# Mutating a Minibinder Against a DeoR-Type HTH Protein

The target was an HTH deoR-type domain-containing protein from Alteribacter, possibly one domain of the full protein. The binder was a minibinder of 63 residues.

Target sequence: MLPDQRKKQILDWLEKENQLRVTDLSKRLGVSEMTVYRDIQQLTESGELVRTSRGVSKKTSSSSEMAGRGSCTYCHKPNAGRQQIQLIDENNHVEHLCCAHCGILRYDDLQNGVSQFICKDFLTDTTISAKMAYFLIGADPVMQCCQPQVIPFASKDQAVKFQKGFGGSLYTLAEAIDELNSQMNVSGCCKKH

Starting binder sequence: GKEELKEFAEGFPPPFSMMALFFVDYYFEKDPKKKEQIFEEFKENTSDKDLIFLFEALIKKYN

Here is the predicted structure of the unmutated complex.
């Protein structure tokens, strides 16, 4: 099992279980406890785990309900509730972002380093690839944590209907990158929230 | 009015449509105690913190 696959497996188990001991992980994975400690140190340094006196668990923010999601890697605000955006690199390392605004800007910062850009349809919470999504920018009222707010949709027809009720303009991923960068050339988009 | 907003809300898929329909009832309810009951009932019908956040944002904007 490759090291990145092993670390993903540890995270998958911790999604379903509250806490696991190093000895439990060593037995399940068929590796030494020293190997598990190295994996845990890397996952802790990436912000995905915390060590406890009894083992490891997914990282919690100042609220335990935020377990393992931490802070947005772009704007550093606490991720409130369920994470909406994941960026996955070629080594299967996962970054969590609070909303599509930050997700798109971080994706652009990472350039060719992102193998998967995962978001959720705003209406149904269905997981979608951002490359196939439609992004509404400029809708009102404020429904997301960052400005300008970016709202992803799986269905263009549903996005157009939403736009008719709430305003804004619709973009593909490539167009949304250009639009957000155009707005950022007047500086400070994240600081305005 | 209210019926037009209900038709708009019903045109979306769940779970968004469910939240939107609760909010139409909330918006047109005049009794503050009944408004609070509607919001509490909505929170009992969802575990989705993002939908609760959205409902609160709509309250701030329109109420």
């Amino acid at each position: 099992m490759l090291p990145d696959q092993r670390k993903k497996q540890i995270l998958d188990w911790l999604e379903k279980e509250n806490q696991l001991r190093v000895t439990d992980l060593s037995k399940r994975l068929g590796v030494s406890e020293m190997t598990v400690y190295r994996d845990i140190q890397q996952l802790t340094e990436s912000g995905e785990l915390v060590r406890t006196s009894r083992g490891v668990s997914k990282k919690t923010s100042s609220s335990s309900e935020m377990a393992g999601r931490g802070s947005c890697t772009y704007c550093h605000k606490p991720n409130a509730g369920r994470q909406q955006i994941q960026l996955i690199d070629e080594n299967n390392h996962v970054e969590h972002l609070c909303c599509a605004h930050c997700g798109i800007l971080r994706y652009d910062d990472l350039q060719n380093g992102v193998s998967q850009f995962i978001c959720k349809d705003f209406l149904t919470d269905t997981t979608i690839s951002a490359k196939m999504a439609y992004f509404l920018i400029g809708a009102d009222p404020v429904m997301q944590c960052c400005q300008p707010q970016v709202i992803p949709f799986a269905s263009k027809d549903q996005a157009v209907k939403f736009q008719k009720g709430f305003g804004g303009s619709l973009y593909t991923l490539a167009e949304a990158i250009d639009e957000l960068n155009s707005q950022m050339n007047v500086s400070g988009c994240c600081k305005k929230h | 009015g209210k019926e037009e907003l209900k038709e708009f809300a019903e045109g979306f898929p769940p779970p968004f449509s469910m939240m939107a329909l609760f909010f139409v009832d909330y918006y047109f309810e005049k009794d503050p105690k009944k408004k609070e009951q509607i919001f509490e009932e909505f929170k009992e019908n969802t575990s989705d913190k993002d939908l609760i956040f959205l409902f609160e944002a709509l309250i701030k904007k329109y109420n």

The starting binder sat on a largely hydrophobic patch of the target with charged residues around it. At one end, the binder's F12, P13, P15 and F16 met the target's F122, L123, T124, Q158, K161, F162 and F166. F16 also shared a backbone-to-backbone hydrogen bond with the target's L123. Along helix 4 of the binder, F53 and L54 rested against the target's M143. Two salt bridges lay further out: binder D48 with target R82, and binder K61 with target D140.

The structures and binding effects described here were all computed, not measured, and however plausible they look, they remain predictions.

Each mutant was built from the incumbent, the best design so far, and compared with it. The starting design was the first incumbent.

## 1. Mutant D48K

The mutation D48K replaced an acidic residue in a binder loop with a basic one. Predicted affinity was essentially unchanged, so the incumbent stayed. D48 had formed a salt bridge with the target's R82; K48 formed one with the target's D125 instead. One ionic contact was exchanged for another of opposite polarity, which probably explains the even result.

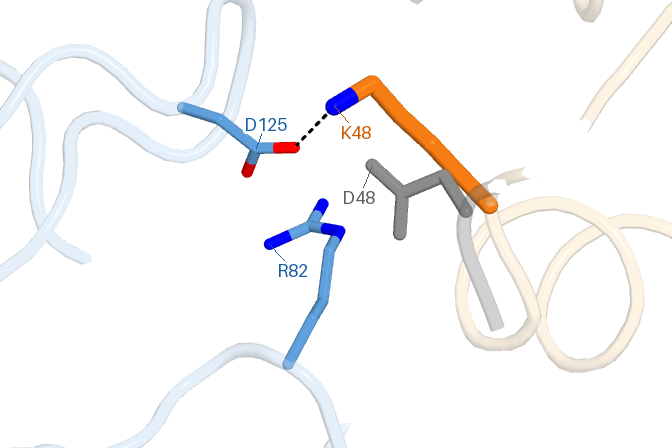
Close-up of D48K, with the old side chain in gray, the new one in orange, and target residues R82 and D125 in blue. These views use one predicted model apiece and draw its polar contacts as dashes; only those that persist from model to model count as bonds in the text.

## 2. Mutant F12E

F12E put a carboxylate in place of an aromatic ring in a binder loop. The calculation strongly disfavored it, and the incumbent was kept. F12 had packed against the target's L123, K161 and F162, whereas the model could not place E12 reliably. The likely reason is that a charged side chain is a poor substitute for a ring beside L123 and F162.

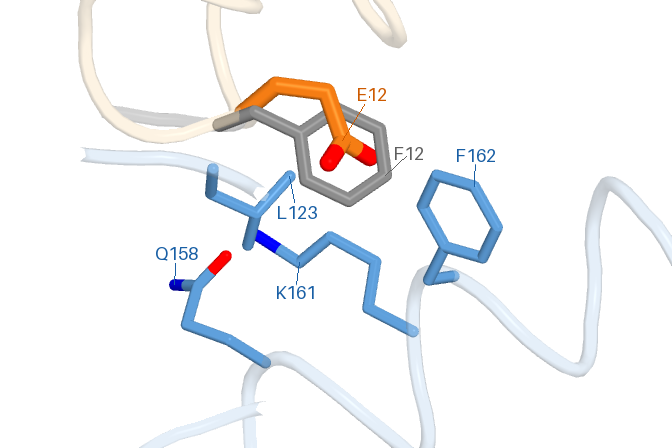
Close-up of F12E, the mutant laid onto the earlier design's pose, with target residues L123, Q158, K161 and F162.

## 3. Mutant P13W, F16V

Two mutations were made together: P13W, in the loop, and F16V, in helix 2. Predicted affinity was far lower, and neither was carried forward. P13 had touched the target's L123, T124 and Q158, while F16 had packed on F122, L123, F162 and F166. No trustworthy pose emerged for the pair. A bulkier residue at 13 and a smaller one at 16 could each have upset the fit, and this mutant cannot separate them.

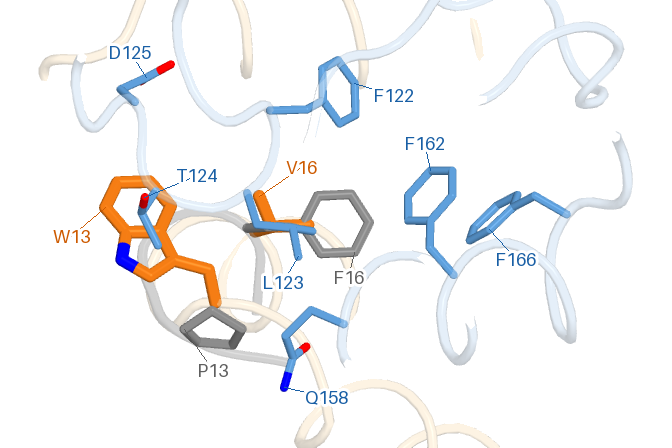
Close-up of P13W and F16V, the mutant laid onto the earlier design's pose, with target residues F122, L123, T124, D125, Q158, F162 and F166.

## 4. Mutant F16P

F16P changed position 16 alone, from phenylalanine to proline. The predicted effect was strongly negative, and the incumbent held its place. The phenylalanine had covered four hydrophobic target residues, F122, L123, F162 and F166, and its backbone had bonded to L123. The mutant's placement was too uncertain to read contacts from. Losing the large aromatic side chain is a probable cause.

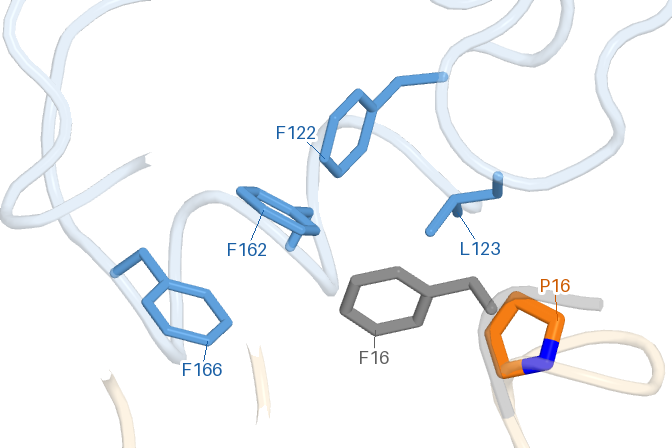
Close-up of F16P, with target residues F122, L123, F162 and F166.

## 5. Mutant D50E

D50E lengthened an acidic side chain in helix 4 while keeping its charge. Predicted affinity came out level, so the mutation was not adopted. D50 had only grazed the target's R82. E50 formed a salt bridge with R82, hydrogen-bonded to that residue's backbone, and packed against G81 and R82. These extra contacts brought no predicted gain, and the contacts themselves do not show why.

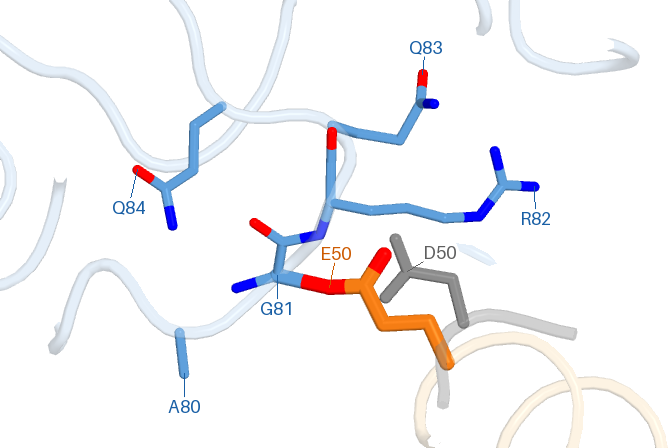
Close-up of D50E, with target residues A80, G81, R82, Q83 and Q84.

## 6. Mutant K61R

K61R swapped one basic residue for another near the end of helix 4. Predicted affinity was higher, and this mutant became the incumbent. The result is not explained at position 61 itself: K61 had paired with the target's D140, while R61 made only light contact with the target's G165, F166 and G167.

The whole pose shifted, however. The binder's F8 now packed on the target's K164, the backbone of G11 hydrogen-bonded to Q158, and L54 reached F162. In exchange, P15 lost T124, and F16 lost F162 and F166. The gain may lie in this rearrangement rather than in the arginine's own contacts.

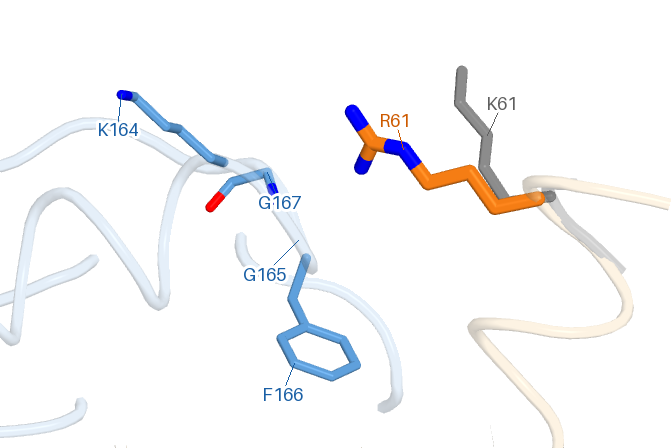
Close-up of K61R, the old binder laid onto the new pose, with target residues K164, G165, F166 and G167.

## 7. Mutant L54H

L54H introduced a polar ring in place of an aliphatic side chain in helix 4. It was heavily disfavored by the calculation, leaving K61R as the incumbent. L54 had nestled among the target's P141, M143, F162 and F166. With histidine there, the binding pose could not be settled with any assurance. The polarity of histidine probably suited this greasy pocket poorly.

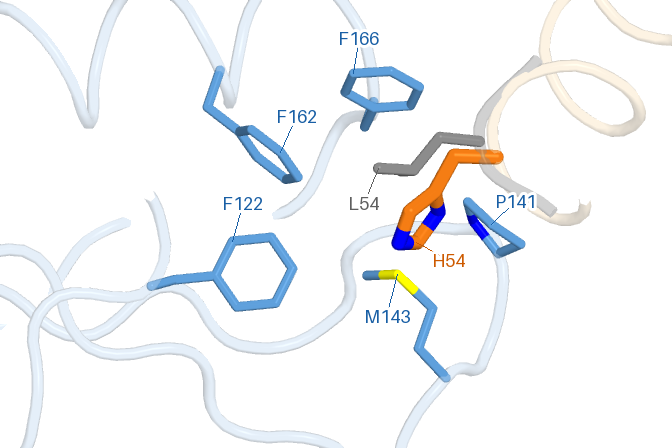
Close-up of L54H, the mutant laid onto the earlier design's pose, with target residues F122, P141, M143, F162 and F166.

## 8. Mutant G11H

G11H added a sizeable side chain to helix 1 at a position that had none. Predicted affinity dropped sharply, and the mutation was discarded. The backbone of G11 had hydrogen-bonded to the target's Q158; for H11 the modelled pose was unreliable. The added bulk may have prevented the close approach that glycine allowed.

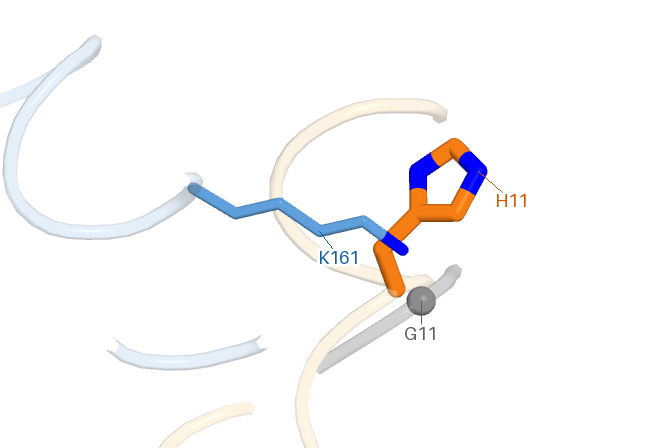
Close-up of G11H, with target residue K161.

## 9. Mutant F16A

F16A returned to position 16 and cut its side chain down to a methyl group. The predicted effect was again strongly negative, and the incumbent remained. In the current pose F16 packed on the target's F122 and L123. The alanine mutant had no dependable pose. Alanine is hydrophobic, so the loss of size, not of greasiness, is the likelier problem.

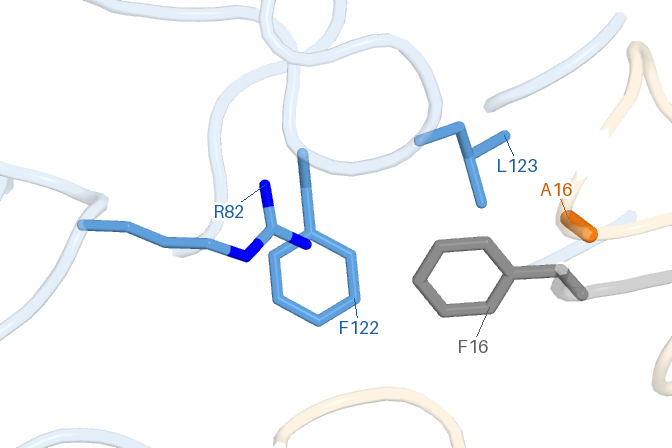
Close-up of F16A, with target residues R82, F122 and L123.

## 10. Mutant G11L, F53Y

This mutant joined G11L in helix 1 with F53Y in helix 4. Predicted affinity was lower, and both mutations were dropped. G11 had supplied the backbone hydrogen bond to the target's Q158, and F53 had packed on M143. Neither replacement could be positioned with confidence. Extra bulk at 11 or an added hydroxyl at 53 might be to blame, but the two were not tested apart.

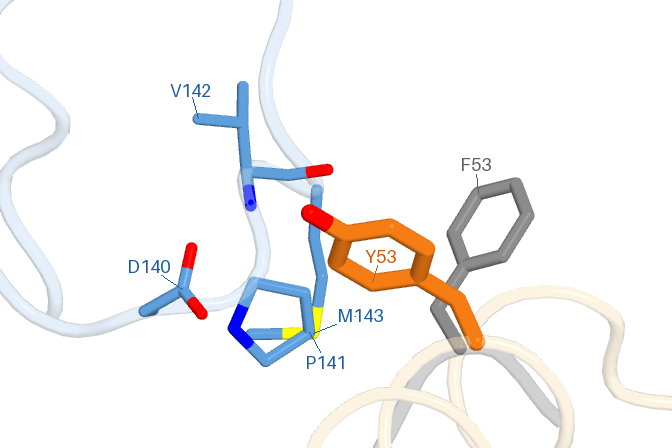
Close-up of F53Y, the mutant laid onto the earlier design's pose, with target residues D140, P141, V142 and M143.

## 11. Mutant R61P

R61P placed a proline within helix 4. Predicted affinity was much lower, so R61 stayed. Its light contacts with the target's G165, F166 and G167 seem too slight to account for so large a drop, and the mutant's own pose was unclear. Proline commonly disrupts helices, and damage to helix 4 is a reasonable inference.

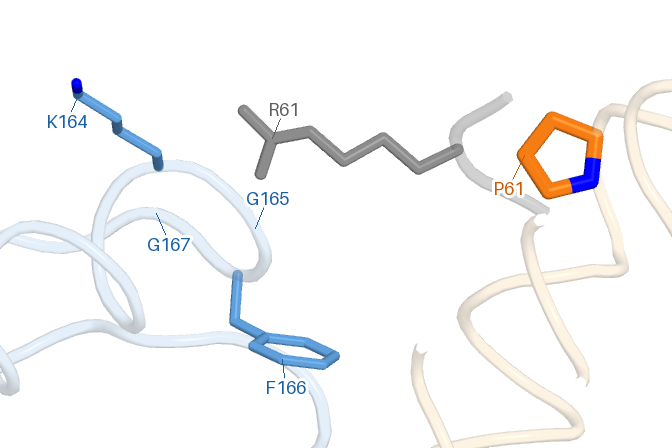
Close-up of R61P, the mutant laid onto the earlier design's pose, with target residues K164, G165, F166 and G167.

## 12. Mutant Y62E

Y62E replaced an aromatic residue near the binder's C-terminus with an acidic one. The calculation disfavored it, and the incumbent was retained. Y62 had lightly touched the target's K164 and G165, but E62 kept no lasting contact. Although a negative charge might have been expected to suit K164, no salt bridge appeared. Loss of the ring's surface is a possible reason for the decline.

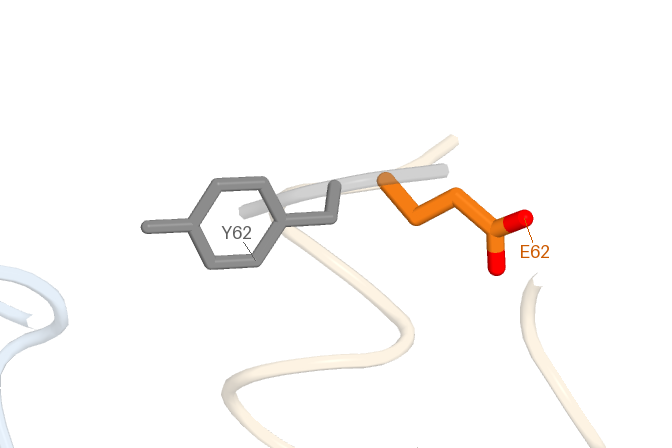
Close-up of Y62E, the old binder laid onto the new pose, with no target residue close enough to be drawn.

## 13. Mutant F53I

F53I exchanged an aromatic side chain in helix 4 for a smaller, branched aliphatic one. Predicted affinity rose, and the mutant became the new incumbent, carrying K61R and F53I. F53 had packed on the target's M143; I53 packed on P141 instead. Elsewhere, the side chain of R61 gained a hydrogen bond to the backbone of F166 and packed against that residue. The smaller side chain may have allowed a better overall fit while staying hydrophobic.

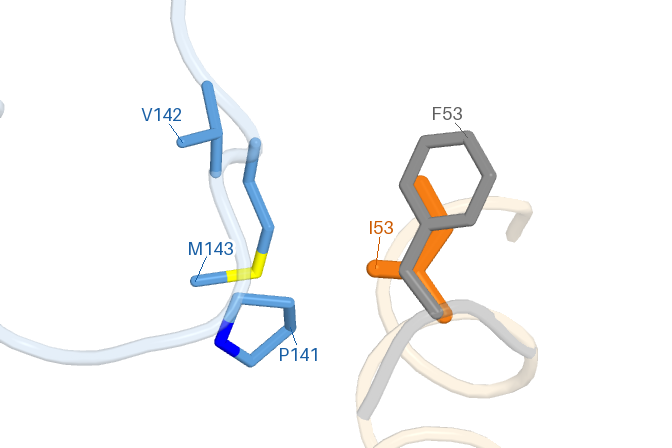
Close-up of F53I, with target residues P141, V142 and M143.

## 14. Mutant F8W, D50E

F8W in helix 1 was combined with D50E in helix 4. Predicted affinity was far higher, and both mutations joined K61R and F53I in the new incumbent.

F8 had packed on the target's K161 and K164. W8 packed on K161 and G165, and its side chain hydrogen-bonded to the backbone of K161. E50 kept the salt bridge that D50 had made with R82 and packed on F122 as well as M143. R61 lost its contacts with F166 and a hydrogen bond to the backbone of G165, so the improvement came despite losses there. Tryptophan's larger surface and polar ring group may have helped, but the credit cannot be divided between the two mutations.

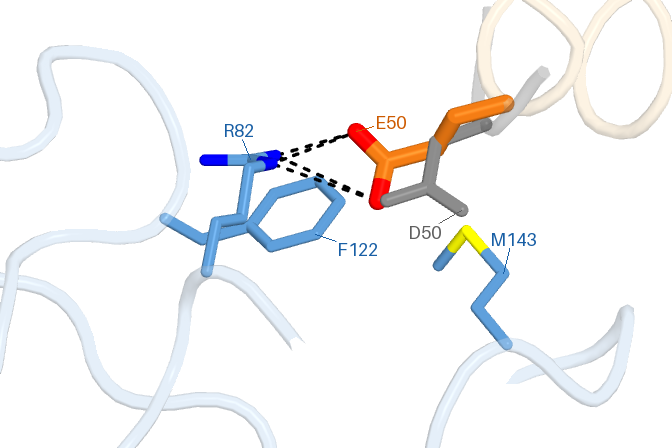
Close-up of D50E, with target residues R82, F122 and M143.

## 15. Mutant F16M, E50F

Here F16M in helix 2 was paired with E50F in helix 4. Predicted affinity was lower, and neither mutation was kept. M16 packed on the target's L123, F162 and F166, while F50 packed on R82, F122 and M143 but gave up E50's salt bridge with R82. The binder's D48 picked up a salt bridge with R82, yet A57, L58 and Y62 each lost a contact. Removing the charge at 50 may have contributed, though the mutations were not separated.

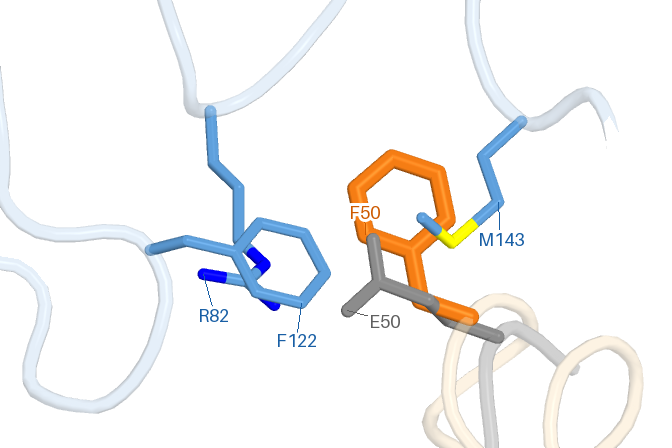
Close-up of E50F, with target residues R82, F122 and M143.

## 16. Mutant W8Y

W8Y tested a smaller aromatic residue at position 8 on its own. The predicted effect was negative, so W8 remained. Y8 preserved the side chain's hydrogen bond to the backbone of the target's K161 and still packed on K161, but contact with G165 disappeared. The smaller aromatic surface is the simplest explanation.

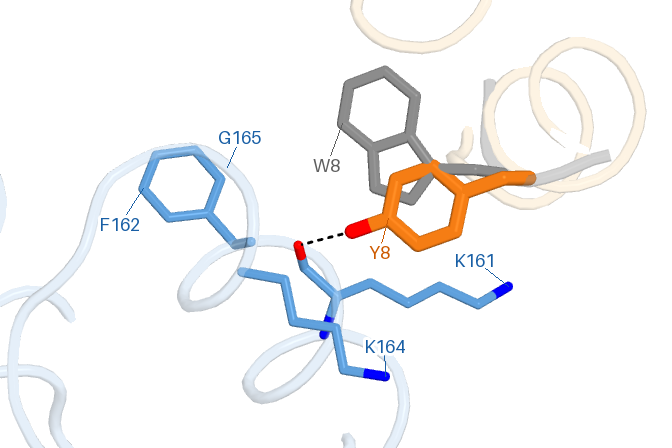
Close-up of W8Y, the old binder laid onto the new pose, with target residues K161, F162, K164 and G165.

## 17. Mutant Y62F

Y62F removed a hydroxyl and left the ring in place. Predicted affinity barely moved, and the incumbent was not replaced. The side chain of Y62 had hydrogen-bonded to the backbone of the target's K164; F62 lost that bond but packed on G165. The new packing may have offset the lost polar contact.

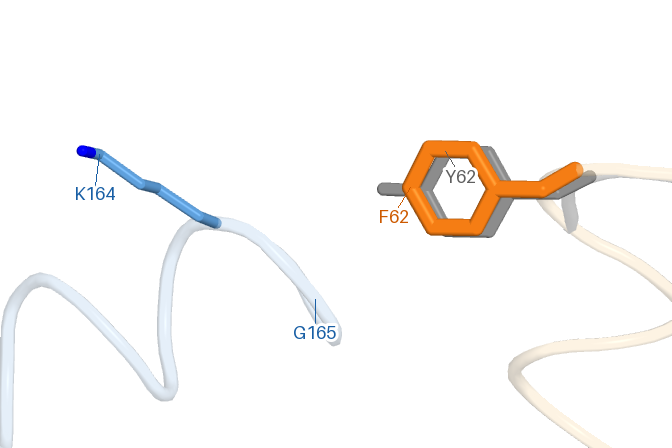
Close-up of Y62F, with target residues K164 and G165.

## The final design

The best design overall was Mutant 14, which carried F8W, D50E, F53I and K61R. Its predicted affinity was far higher than that of the starting binder, and its interface was modelled with confidence.

Final binder sequence: GKEELKEWAEGFPPPFSMMALFFVDYYFEKDPKKKEQIFEEFKENTSDKELIILFEALIKRYN

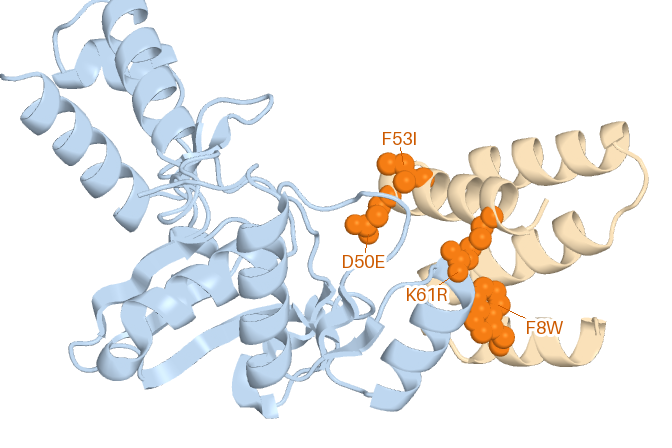
The whole final complex, with the target in pale blue, the binder in pale orange, and side chains that differ from the start shown as orange spheres.

## What this target wants from a binder

The predictions favored a hydrophobic core ringed by a few well-placed polar contacts. At binder position 16, phenylalanine against the target's F122 and L123 was the safest choice: proline and alanine each failed badly, and valine and methionine did no better in paired mutants. F12 should stay hydrophobic beside L123 and F162, since glutamate was strongly disfavored. L54 needed to stay greasy among P141, M143, F162 and F166. Position 53 also suited a hydrophobic residue, with isoleucine predicted to be better than phenylalanine.

At position 8, tryptophan was favored over tyrosine next to K161 and G165. Its advantage over phenylalanine was seen only alongside D50E. Glutamate at 50 could pair with R82, but by itself in the starting design it brought no predicted gain. At 48, acidic and basic residues scored alike.

Glycine at 11 was best left alone: histidine was strongly disfavored, and leucine fared poorly in a paired mutant. Arginine at 61 was predicted to beat lysine, for reasons the contacts leave unclear, and proline there should be avoided. Position 62 accepted tyrosine or phenylalanine equally, but not glutamate. P13 also touched L123 and T124, but it was changed only together with F16, so its own importance remains open.